The binder covered a broad surface of a nuclear transport factor 2 family protein from Burkholderia multivorans, running from the target's β-strands across neighbouring helices and loops. It was a 64-residue minibinder of helices and strands.

Target: MSAAMQRLIDKDQIRDVMLRYARGVDRRDWECVRSAFFEDCHDDHADFKGTRDAFIAWVRERHDAPSLLTSTHFLGNCLVEFASDSVAAVETYFVARLELAPQASEHRSMLDAKHADSTHNSRVQVFGRYVDRFEDHCAPRQTT

Starting binder: MSLLDFLLWLMAGAQFNDNDFFGKDGKNESTAYIYFDDDDEPDVIVTVTVKPDGKKEIKIKRRN

The two are predicted to dock like this:
Amino acid sequence: MSAAMQRLIDKDQIRDVMLRYARGVDRRDWECVRSAFFEDCHDDHADFKGTRDAFIAWVRERHDAPSLLTSTHFLGNCLVEFASDSVAAVETYFVARLELAPQASEHRSMLDAKHADSTHNSRVQVFGRYVDRFEDHCAPRQTT
Amino acid sequence: MSLLDFLLWLMAGAQFNDNDFFGKDGKNESTAYIYFDDDDEPDVIVTVTVKPDGKKEIKIKRRN
């Protein structure tokens, strides 16, 4: 397989990782979120795997909270720049919309005390970019 | 939950990797528009900028 063909495959796999993450978080499908991290890397990634599990738990704790009513991530522009055959810098533009129930009033008090007693849901719209380092996943395209 | 933790959660809901929170030209900026009622104007605007060295700058603008 040519190097150019392999880079096309890598870009597609990177995009799929980002999409699985967004879908998993939005649907509270934590196995889908877990699948977005390459599980079939060698065991010498123990600290990364521990970091992955800790990150998933951190996100899950907040997204499983009863006060988070809806979460929708729309991913857009996804630029992949290869630093080597095994390392890429990836920039993904996103828009996210969150809806939070009034019982999440702690964040209102931290941000704007005059709305602390409001009975309305909070609406949050986020515009940004995810900037990530993707490494070759320890699973070469021809062999492991 | 600290204020920083809450804001990072709002801005980092899809973060997978650890090393590249900044843009190629020096910084990565995200903006959250927060509405506590059904008004069309946001009550709070939060901007988080991640600099190339990984340091975060937070700006909070409140209506009025």
């Amino acid at each position: 397989m040519s190097a150019a063909m392999q880079r096309l495959i890598d870009k597609d796999q990177i995009r799929d990782v980002m999409l699985r993450y967004a879908r998993g978080v939005d649907r509270r499908d934590w196995e889908c979120v877990r699948s977005a991290f390459f599980e079939d890397c060698h065991d010498d990634h123990a600290d990364f795997k521990g970091t992955r599990d800790a990150f998933i738990a951190w996100v899950r704790e907040r997204h499983d909270a009863p006060s988070l009513l809806t979460s929708t991530h729309f991913l857009g522009n996804c630029l992949v720049e290869f630093a080597s055959d095994s390392v890429a810098a990836v920039e993904t533009y996103f828009v996210a919309r969150l809806e939070l129930a009034p019982q999440a009033s702690e964040h209102r008090s931290m941000l704007d005390a005059k709305h602390a007693d409001s009975t309305h849901n909070s609406r949050v719209q986020v515009f940004g970019r995810y900037v990530d380092r993707f490494e070759d996943h320890c699973a070469p395209r021809q062999t492991t | 939950m600290s204020l920083l933790d809450f804001l990072l959660w709002l801005m980092a809901g899809a973060q997978f990797n650890d090393n590249d929170f900044f843009g190629k030209d020096g910084k990565n900026e995200s903006t959250a528009y927060i509405y506590f009622d059904d008004d069309d104007e946001p009550d709070v605007i939060v901007t988080v900028t991640v600099k190339p060295d990984g340091k975060k700058e937070i700006k909070i603008k409140r209506r009025n």

All structures and outcomes here were computed, not measured, with each predicted complex judged at its interface. Each mutant was built on the best design so far, called the parent. Substituted positions are the binder's, and the residues they touched are the target's.

## Mutant 1: Q15G and T31V

Loop residue Q15 grazed the target's F55, V131 and D132, while T31, in the first strand, paired its backbone with F127. Q15G and T31V rendered the binder neither more nor less potent in the prediction. G15 had no lasting contact, but V31 kept the pairing, presumably because main-chain hydrogen bonds need no threonine hydroxyl. The parent was retained.

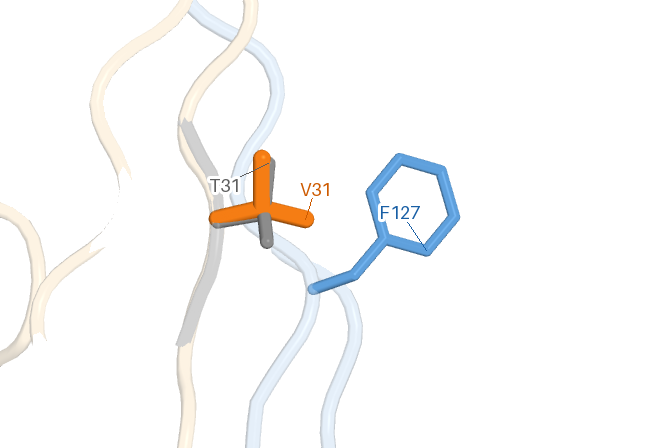
T31V beside the target's F127, with the old side chain gray, the new one orange and the target blue. Each close-up shows one of several predicted models, with close polar atoms joined by dashes; the description keeps to bonds found in a majority of the models.

## Mutant 2: D38S, V46A and I60Y

Loop residue D38 lay lightly against H120 and R123; strand residues V46 and I60 had no regular partner. Introducing D38S, V46A and I60Y lowered predicted affinity, and they were dropped. S38 only brushed R123, A46 stayed clear and Y60 grazed L111. The binder's N28 and D37 lost hydrogen bonds to the target, suggesting a disturbance beyond the substituted sites.

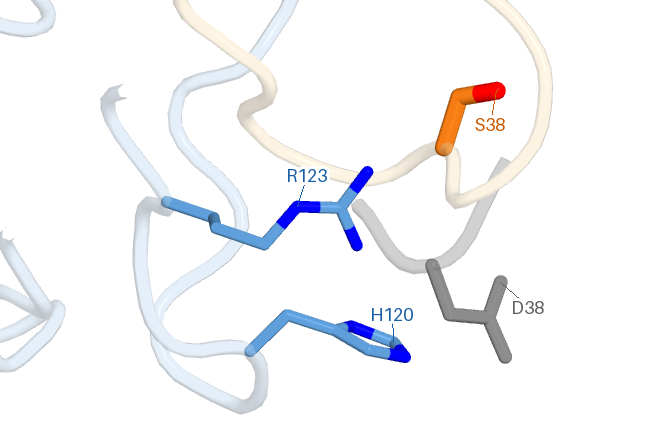
D38S with the target's H120 and R123.

## Mutant 3: N17F, Y35E and D38L

Loop residue N17 rested on R133, strand residue Y35 lay against R123 and paired with its backbone, and D38 skimmed H120 and R123. The N17F/Y35E/D38L mutant was predicted to bind far less tightly than the parent and was discarded. Yet F17 met F55, V131 and D132, E35 added a salt bridge to R123, and L38 also touched that arginine. Losses elsewhere, including the contact of the binder's F36 with the target's L111, may have outweighed these gains.

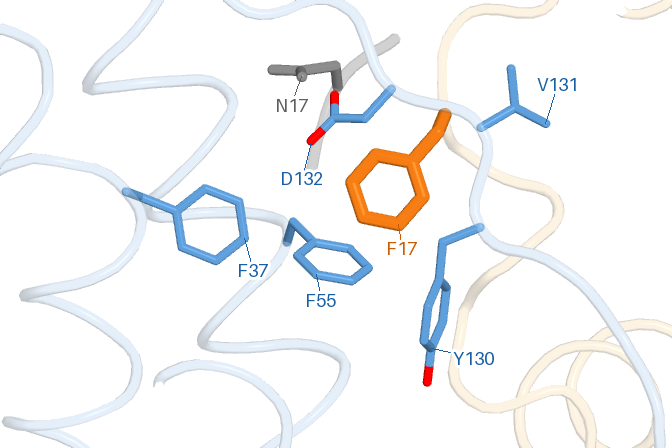
N17F with the target's F37, F55, Y130, V131 and D132, the old binder superimposed on the new pose.

## Mutant 4: M11F, G13Y and N17Q

M11, in the first helix, brushed V126, G13 just beyond it brushed Y130, and N17 touched R133. With M11F, G13Y and N17Q, computed affinity seemed unchanged, so the parent stood. F11 settled on V126 and Q17 on V131. Y13 entered a largely hydrophobic pocket of M18, Y21, F37, F55 and Y130 and hydrogen-bonded to D132. The contacts did not explain why this brought no gain.

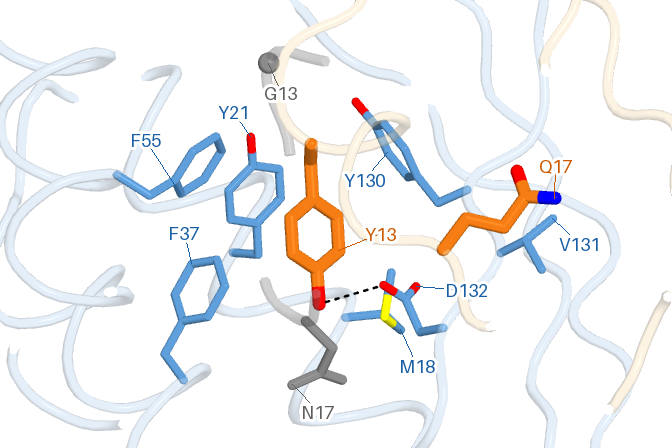
G13Y and N17Q with the target's M18, Y21, F37, F55 and Y130 to D132, after superposition.

## Mutant 5: N17Q and D20S

N17 leaned on R133, which D20, in the second helix, only just reached. In the model, binding after N17Q and D20S moved neither up nor down, and neither was kept. Q17 hydrogen-bonded to the backbone of R129 and V131, while S20 fell out of contact. Such bonds may have done little more than replace bonds to water.

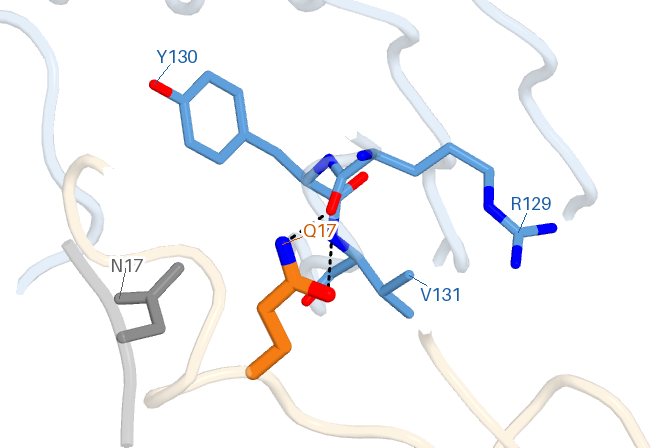
N17Q with the target's R129, Y130 and V131, after superposition.

## Mutant 6: A32Q and N64D

Strand residue A32 skimmed V124, Q125 and V126, and the terminal N64 skimmed K114. A32Q and N64D left predicted potency about where it was, and the parent remained. Q32 lay against V126, and D64 made a backbone hydrogen bond to K114. The loss of a hydrogen bond between the binder's N28 and the target's R129 perhaps offset them.

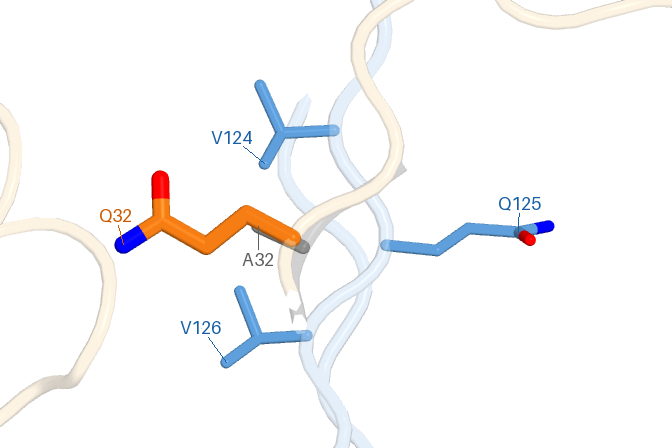
A32Q with the target's V124, Q125 and V126.

## Mutant 7: F16Q and V44I

Loop residue F16 made slight contact with D132, and V44, in the second strand, rested on L111. Introducing F16Q and V44I preserved modelled affinity without displacing the parent. Q16 found no partner, while I44 reached both L111 and D112. The phenyl ring had apparently contributed little, and the isoleucine was a conservative enlargement.

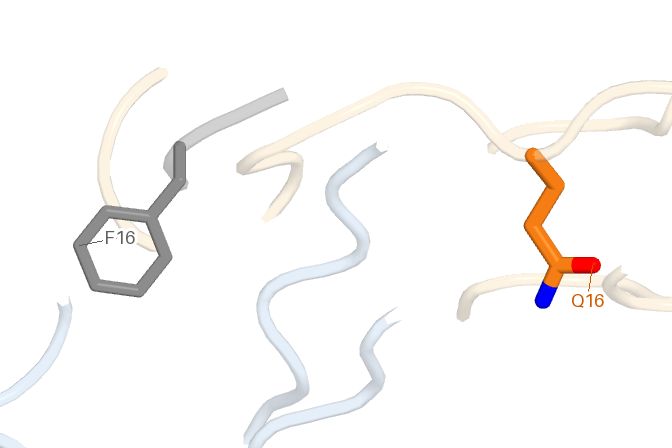
F16Q after superposition, with no target residue near enough to draw.

## Mutant 8: F22Y and D37E

F22, in the second helix, brushed V131; loop residue D37 touched H120 and made a backbone hydrogen bond to R123. The F22Y/D37E mutant was expected to bind about as tightly as the parent, which was kept. Y22 sat more firmly on V131. The longer E37 retained the R123 bond, touched H115 and hydrogen-bonded to S118 and H120, probably too near solvent to gain much.

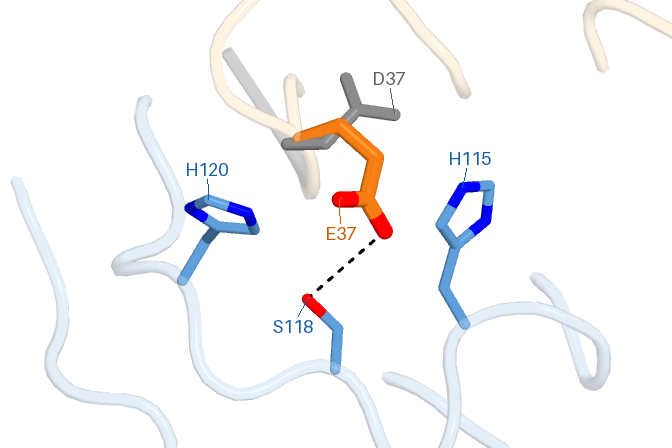
D37E with the target's H115, S118 and H120.

## Mutant 9: N17D, N19S and D20S

N17 contacted R133, as D20 did faintly, while its helical neighbour N19 had no partner. After N17D, N19S and D20S, predicted affinity appeared the same, and the parent carried on. D17 and S19 merely grazed V131, and S20 made no contact. These side chains' contacts with R133 thus looked dispensable.

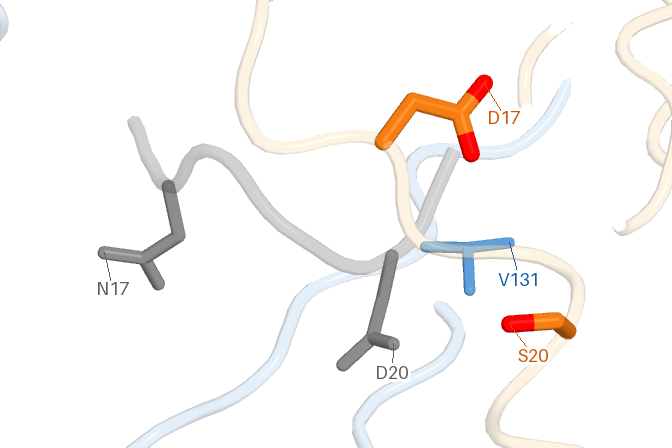
N17D and D20S with the target's V131, after superposition.

## Mutant 10: S2D, A14P and Q15G

S2, near the amino terminus, brushed M110. In the loop after the first helix, A14 rested on Y130 and Q15 grazed F55, V131 and D132. Modelled binding moved upward after S2D, A14P and Q15G, and this mutant became the parent.

P14 nestled among M18, Y21, F37 and Y130, G15 made a backbone hydrogen bond to D132, and D2 lightly touched E106 and M110. The binder's F6 and L10 also gained hydrophobic partners. Proline's compact, rigid ring plausibly suited the pocket, with glycine letting the loop adapt. Q15G had brought no gain in mutant 1, but no substitution here was isolated.

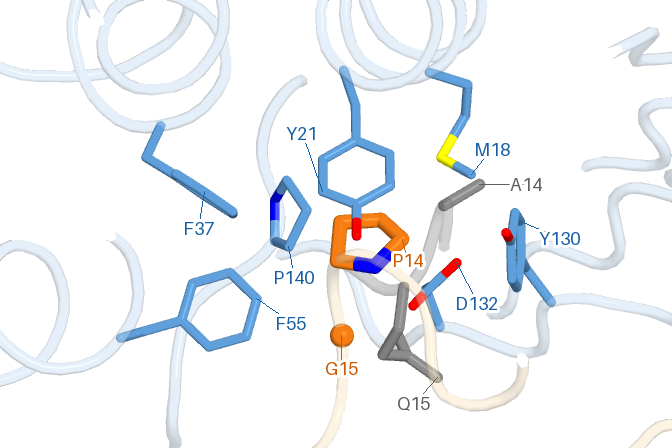
A14P and Q15G with the target's M18, Y21, F37, F55, Y130, D132 and P140, after superposition.

## Mutant 11: F6M and L7E

In the first helix, F6 sat among R62, H63, L68 and L98, and L7 skimmed V124 and V126. F6M and L7E made the binder less potent in the prediction and were rejected. M6 turned to H107 and M110, and E7 lost touch. Vacating the phenylalanine's site and placing a charge near two valines could each have been costly.

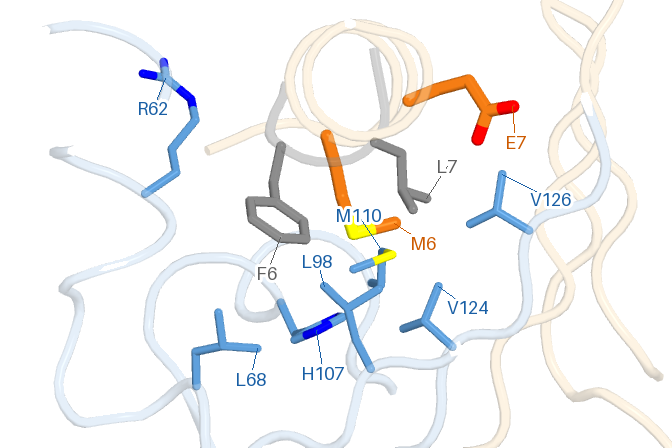
F6M and L7E with the target's R62, L68, L98, H107, M110, V124 and V126.

## Mutant 12: D2F and N17H

D2 lay at the fringe of E106 and M110, and N17 now had no consistent partner. Introducing D2F and N17H reduced computed affinity, so the parent stayed. F2 only brushed the target's R62, while H17 lay on V131. The binder's F6 lost L68 and its L10 lost F94, suggesting a less well seated helix.

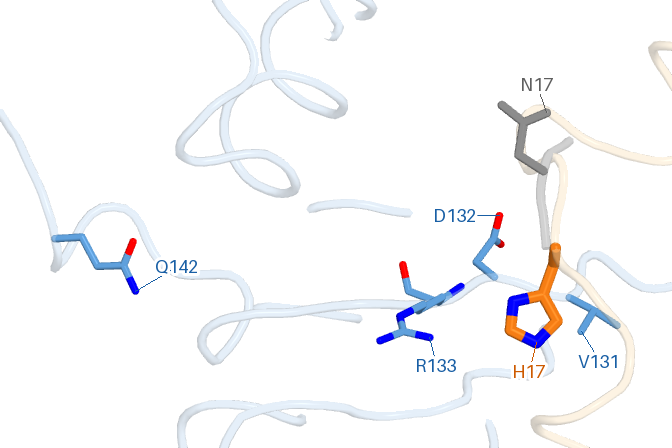
N17H with the target's V131, D132, R133 and Q142.

## Mutant 13: W9E and L10I

In the first helix, W9 contacted V25, W58, V59, R62 and H63. L10 touched F94, L98 and V126 and made a backbone hydrogen bond to Y130. The W9E/L10I mutant was predicted to bind more tightly and became the parent.

E9 still lay along W58, V59 and R62 and hydrogen-bonded to H63. I10 kept L98, V126 and the Y130 bond, and the binder's G13 gained a backbone hydrogen bond to the target's Y21. A slimmer, acidic side chain beside arginine and histidine may have let the helix settle, though isoleucine could have shared the credit.

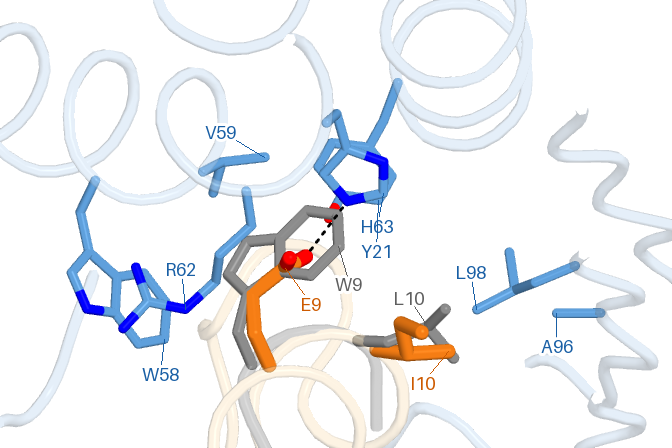
W9E and L10I with the target's Y21, W58, V59, R62, H63, A96 and L98.

## Mutant 14: N17Q, D38E and K55R

N17 grazed V131 and T143, D38 rested on H120, and K55, in the third strand, had no partner. With N17Q, D38E and K55R, predicted affinity seemed to match the parent's, and none was adopted. E38 kept H120, while Q17 and R55 made no lasting contact. Preserving each residue's chemistry probably left little to change.

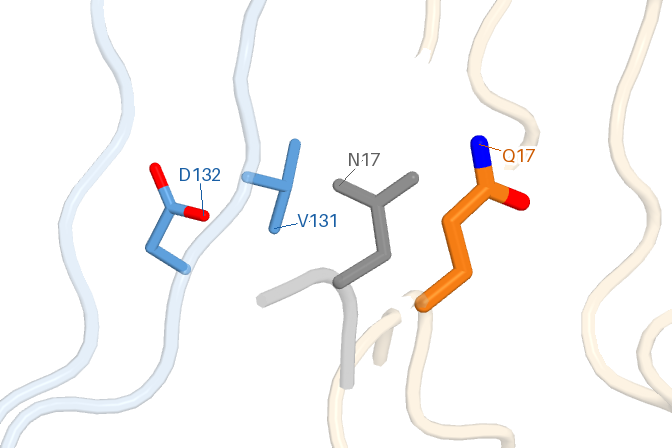
N17Q with the target's V131 and D132.

## Mutant 15: E29I and T31V

In the first strand, E29 skimmed F127 and G128, and T31 paired with F127. Computed binding held level after E29I and T31V, and the parent was unchanged. I29 only brushed F127, G128 and R129, while V31 again kept the pairing. Both β-branched replacements suit a strand, but apparently buried little more target surface.

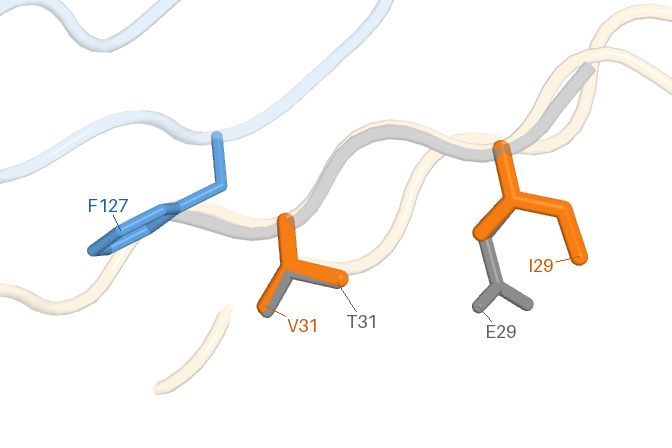
T31V and E29I with the target's F127.

## Mutant 16: E9W and P14L

E9 lay along W58, V59 and R62 and hydrogen-bonded to H63; P14 contacted M18, Y21, F37 and Y130. E9W and P14L rendered the binder less potent in the model and were not kept. W9 retained the H63 bond and spread onto L68, L98 and L100, while the binder's F6 lost the target's R62, H63 and L68. L14 lost Y130. Tryptophan may have crowded F6, and leucine may have fitted the pocket less well.

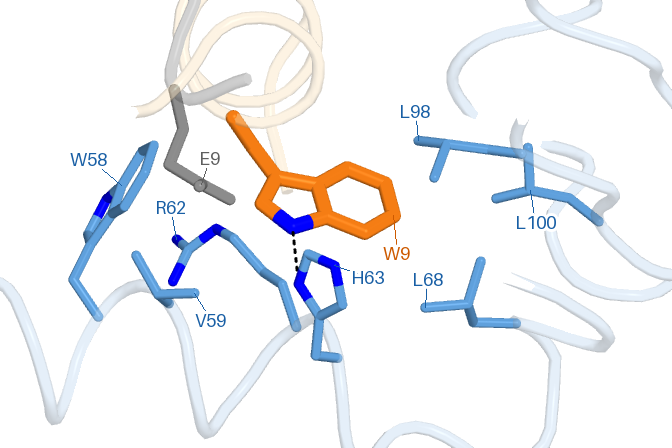
E9W with the target's W58, V59, R62, H63, L68, L98 and L100.

## Mutant 17: F16K, T31V and D38E

F16 rested on Q142, T31 paired with F127, and D38 touched H120. Introducing F16K, T31V and D38E maintained predicted affinity, leaving the parent in place. K16 only grazed V131 and D132, V31 added close contact to its pairing with F127, and E38 kept H120. As in mutant 7, the ring at position 16 seemed expendable.

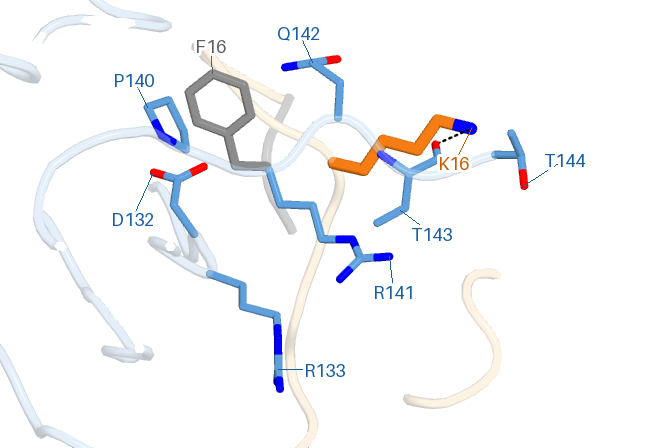
F16K with the target's D132, R133 and P140 to T144.

## Mutant 18: G13K and D39E

Loop residues G13 and D39 made backbone hydrogen bonds to Y21 and R123, respectively. The G13K/D39E mutant was expected to bind less tightly, and was set aside. E39 kept its bond, but K13 lost the one to Y21 and pressed against Y21, F55 and Y130. The binder's P14 lost M18 and Y21, and its I10 lost the Y130 bond. Tyrosine had been tolerated at position 13 before P14 arrived, so lysine's charge or competition with proline was a likelier cause than size alone.

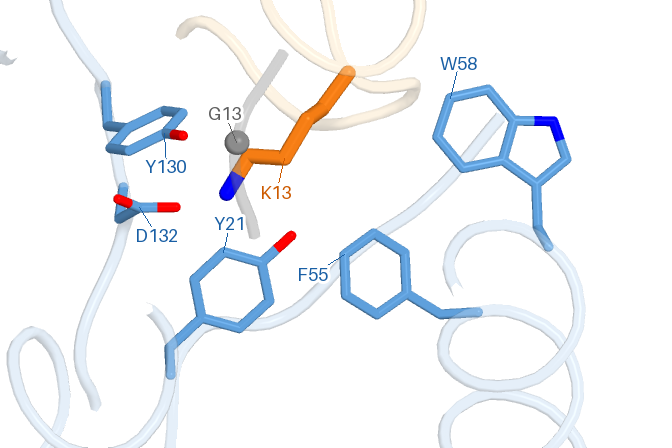
G13K with the target's Y21, F55, W58, Y130 and D132, after superposition.

## Mutant 19: P14V and Y33F

P14 occupied the pocket of M18, Y21, F37 and Y130; strand residue Y33 paired with Q125 and lay on F127. After P14V and Y33F, modelled affinity appeared lower, and the parent was retained. F33 preserved tyrosine's contacts, whereas V14 kept M18 and Y21 but exchanged F37 and Y130 for D132. Losing proline was therefore the likelier cause, though it was not tested alone.

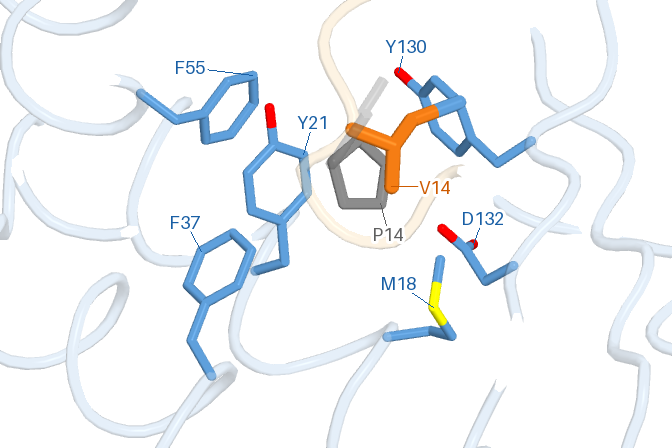
P14V with the target's M18, Y21, F37, F55, Y130 and D132.

## The final design and its target

The best design was mutant 13, carrying S2D, W9E, L10I, A14P and Q15G. It was predicted to bind better than the starting binder, with a confidently modelled interface.

Final binder: MDLLDFLLEIMAGPGFNDNDFFGKDGKNESTAYIYFDDDDEPDVIVTVTVKPDGKKEIKIKRRN

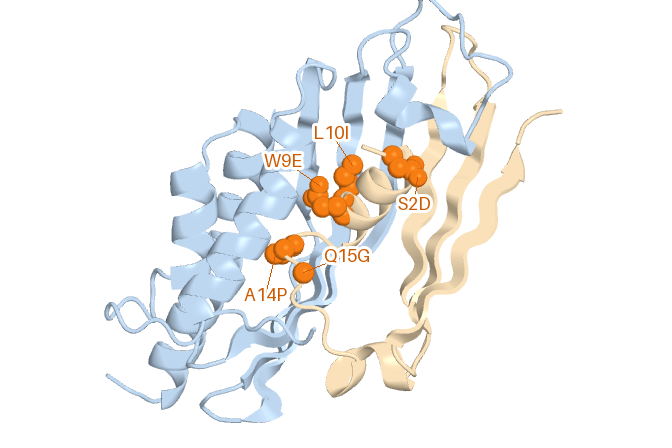
The final complex, with the target pale blue, the binder pale orange and side chains differing from the start as orange spheres.

The predictions favored a binder that paired its strand, through positions 31, 33 and 35, with the target's F127, Q125 and R123, and seated its helix and following loop alongside. They favored phenylalanine at position 6 against the target's L68 and L98, glutamate at 9 beside its R62 and H63, and isoleucine at 10 on its L98 and V126. Proline at 14, flanked by glycines, best suited the target's pocket of M18, Y21, F37 and Y130. Binder position 31 accepted threonine or valine, 16 accepted polar residues, and 38 accepted either acid near the target's H120.

Because substitutions came in groups, the cautions remained inferences. The predictions disfavored mutants that replaced P14, put lysine beside it at 13, or gave up F6 while adding a charge at 7, as well as those with a ring at 17 or no acid at 38. Extra peripheral hydrogen bonds brought no predicted gain, and larger side chains were best avoided wherever they displaced a well seated neighbour.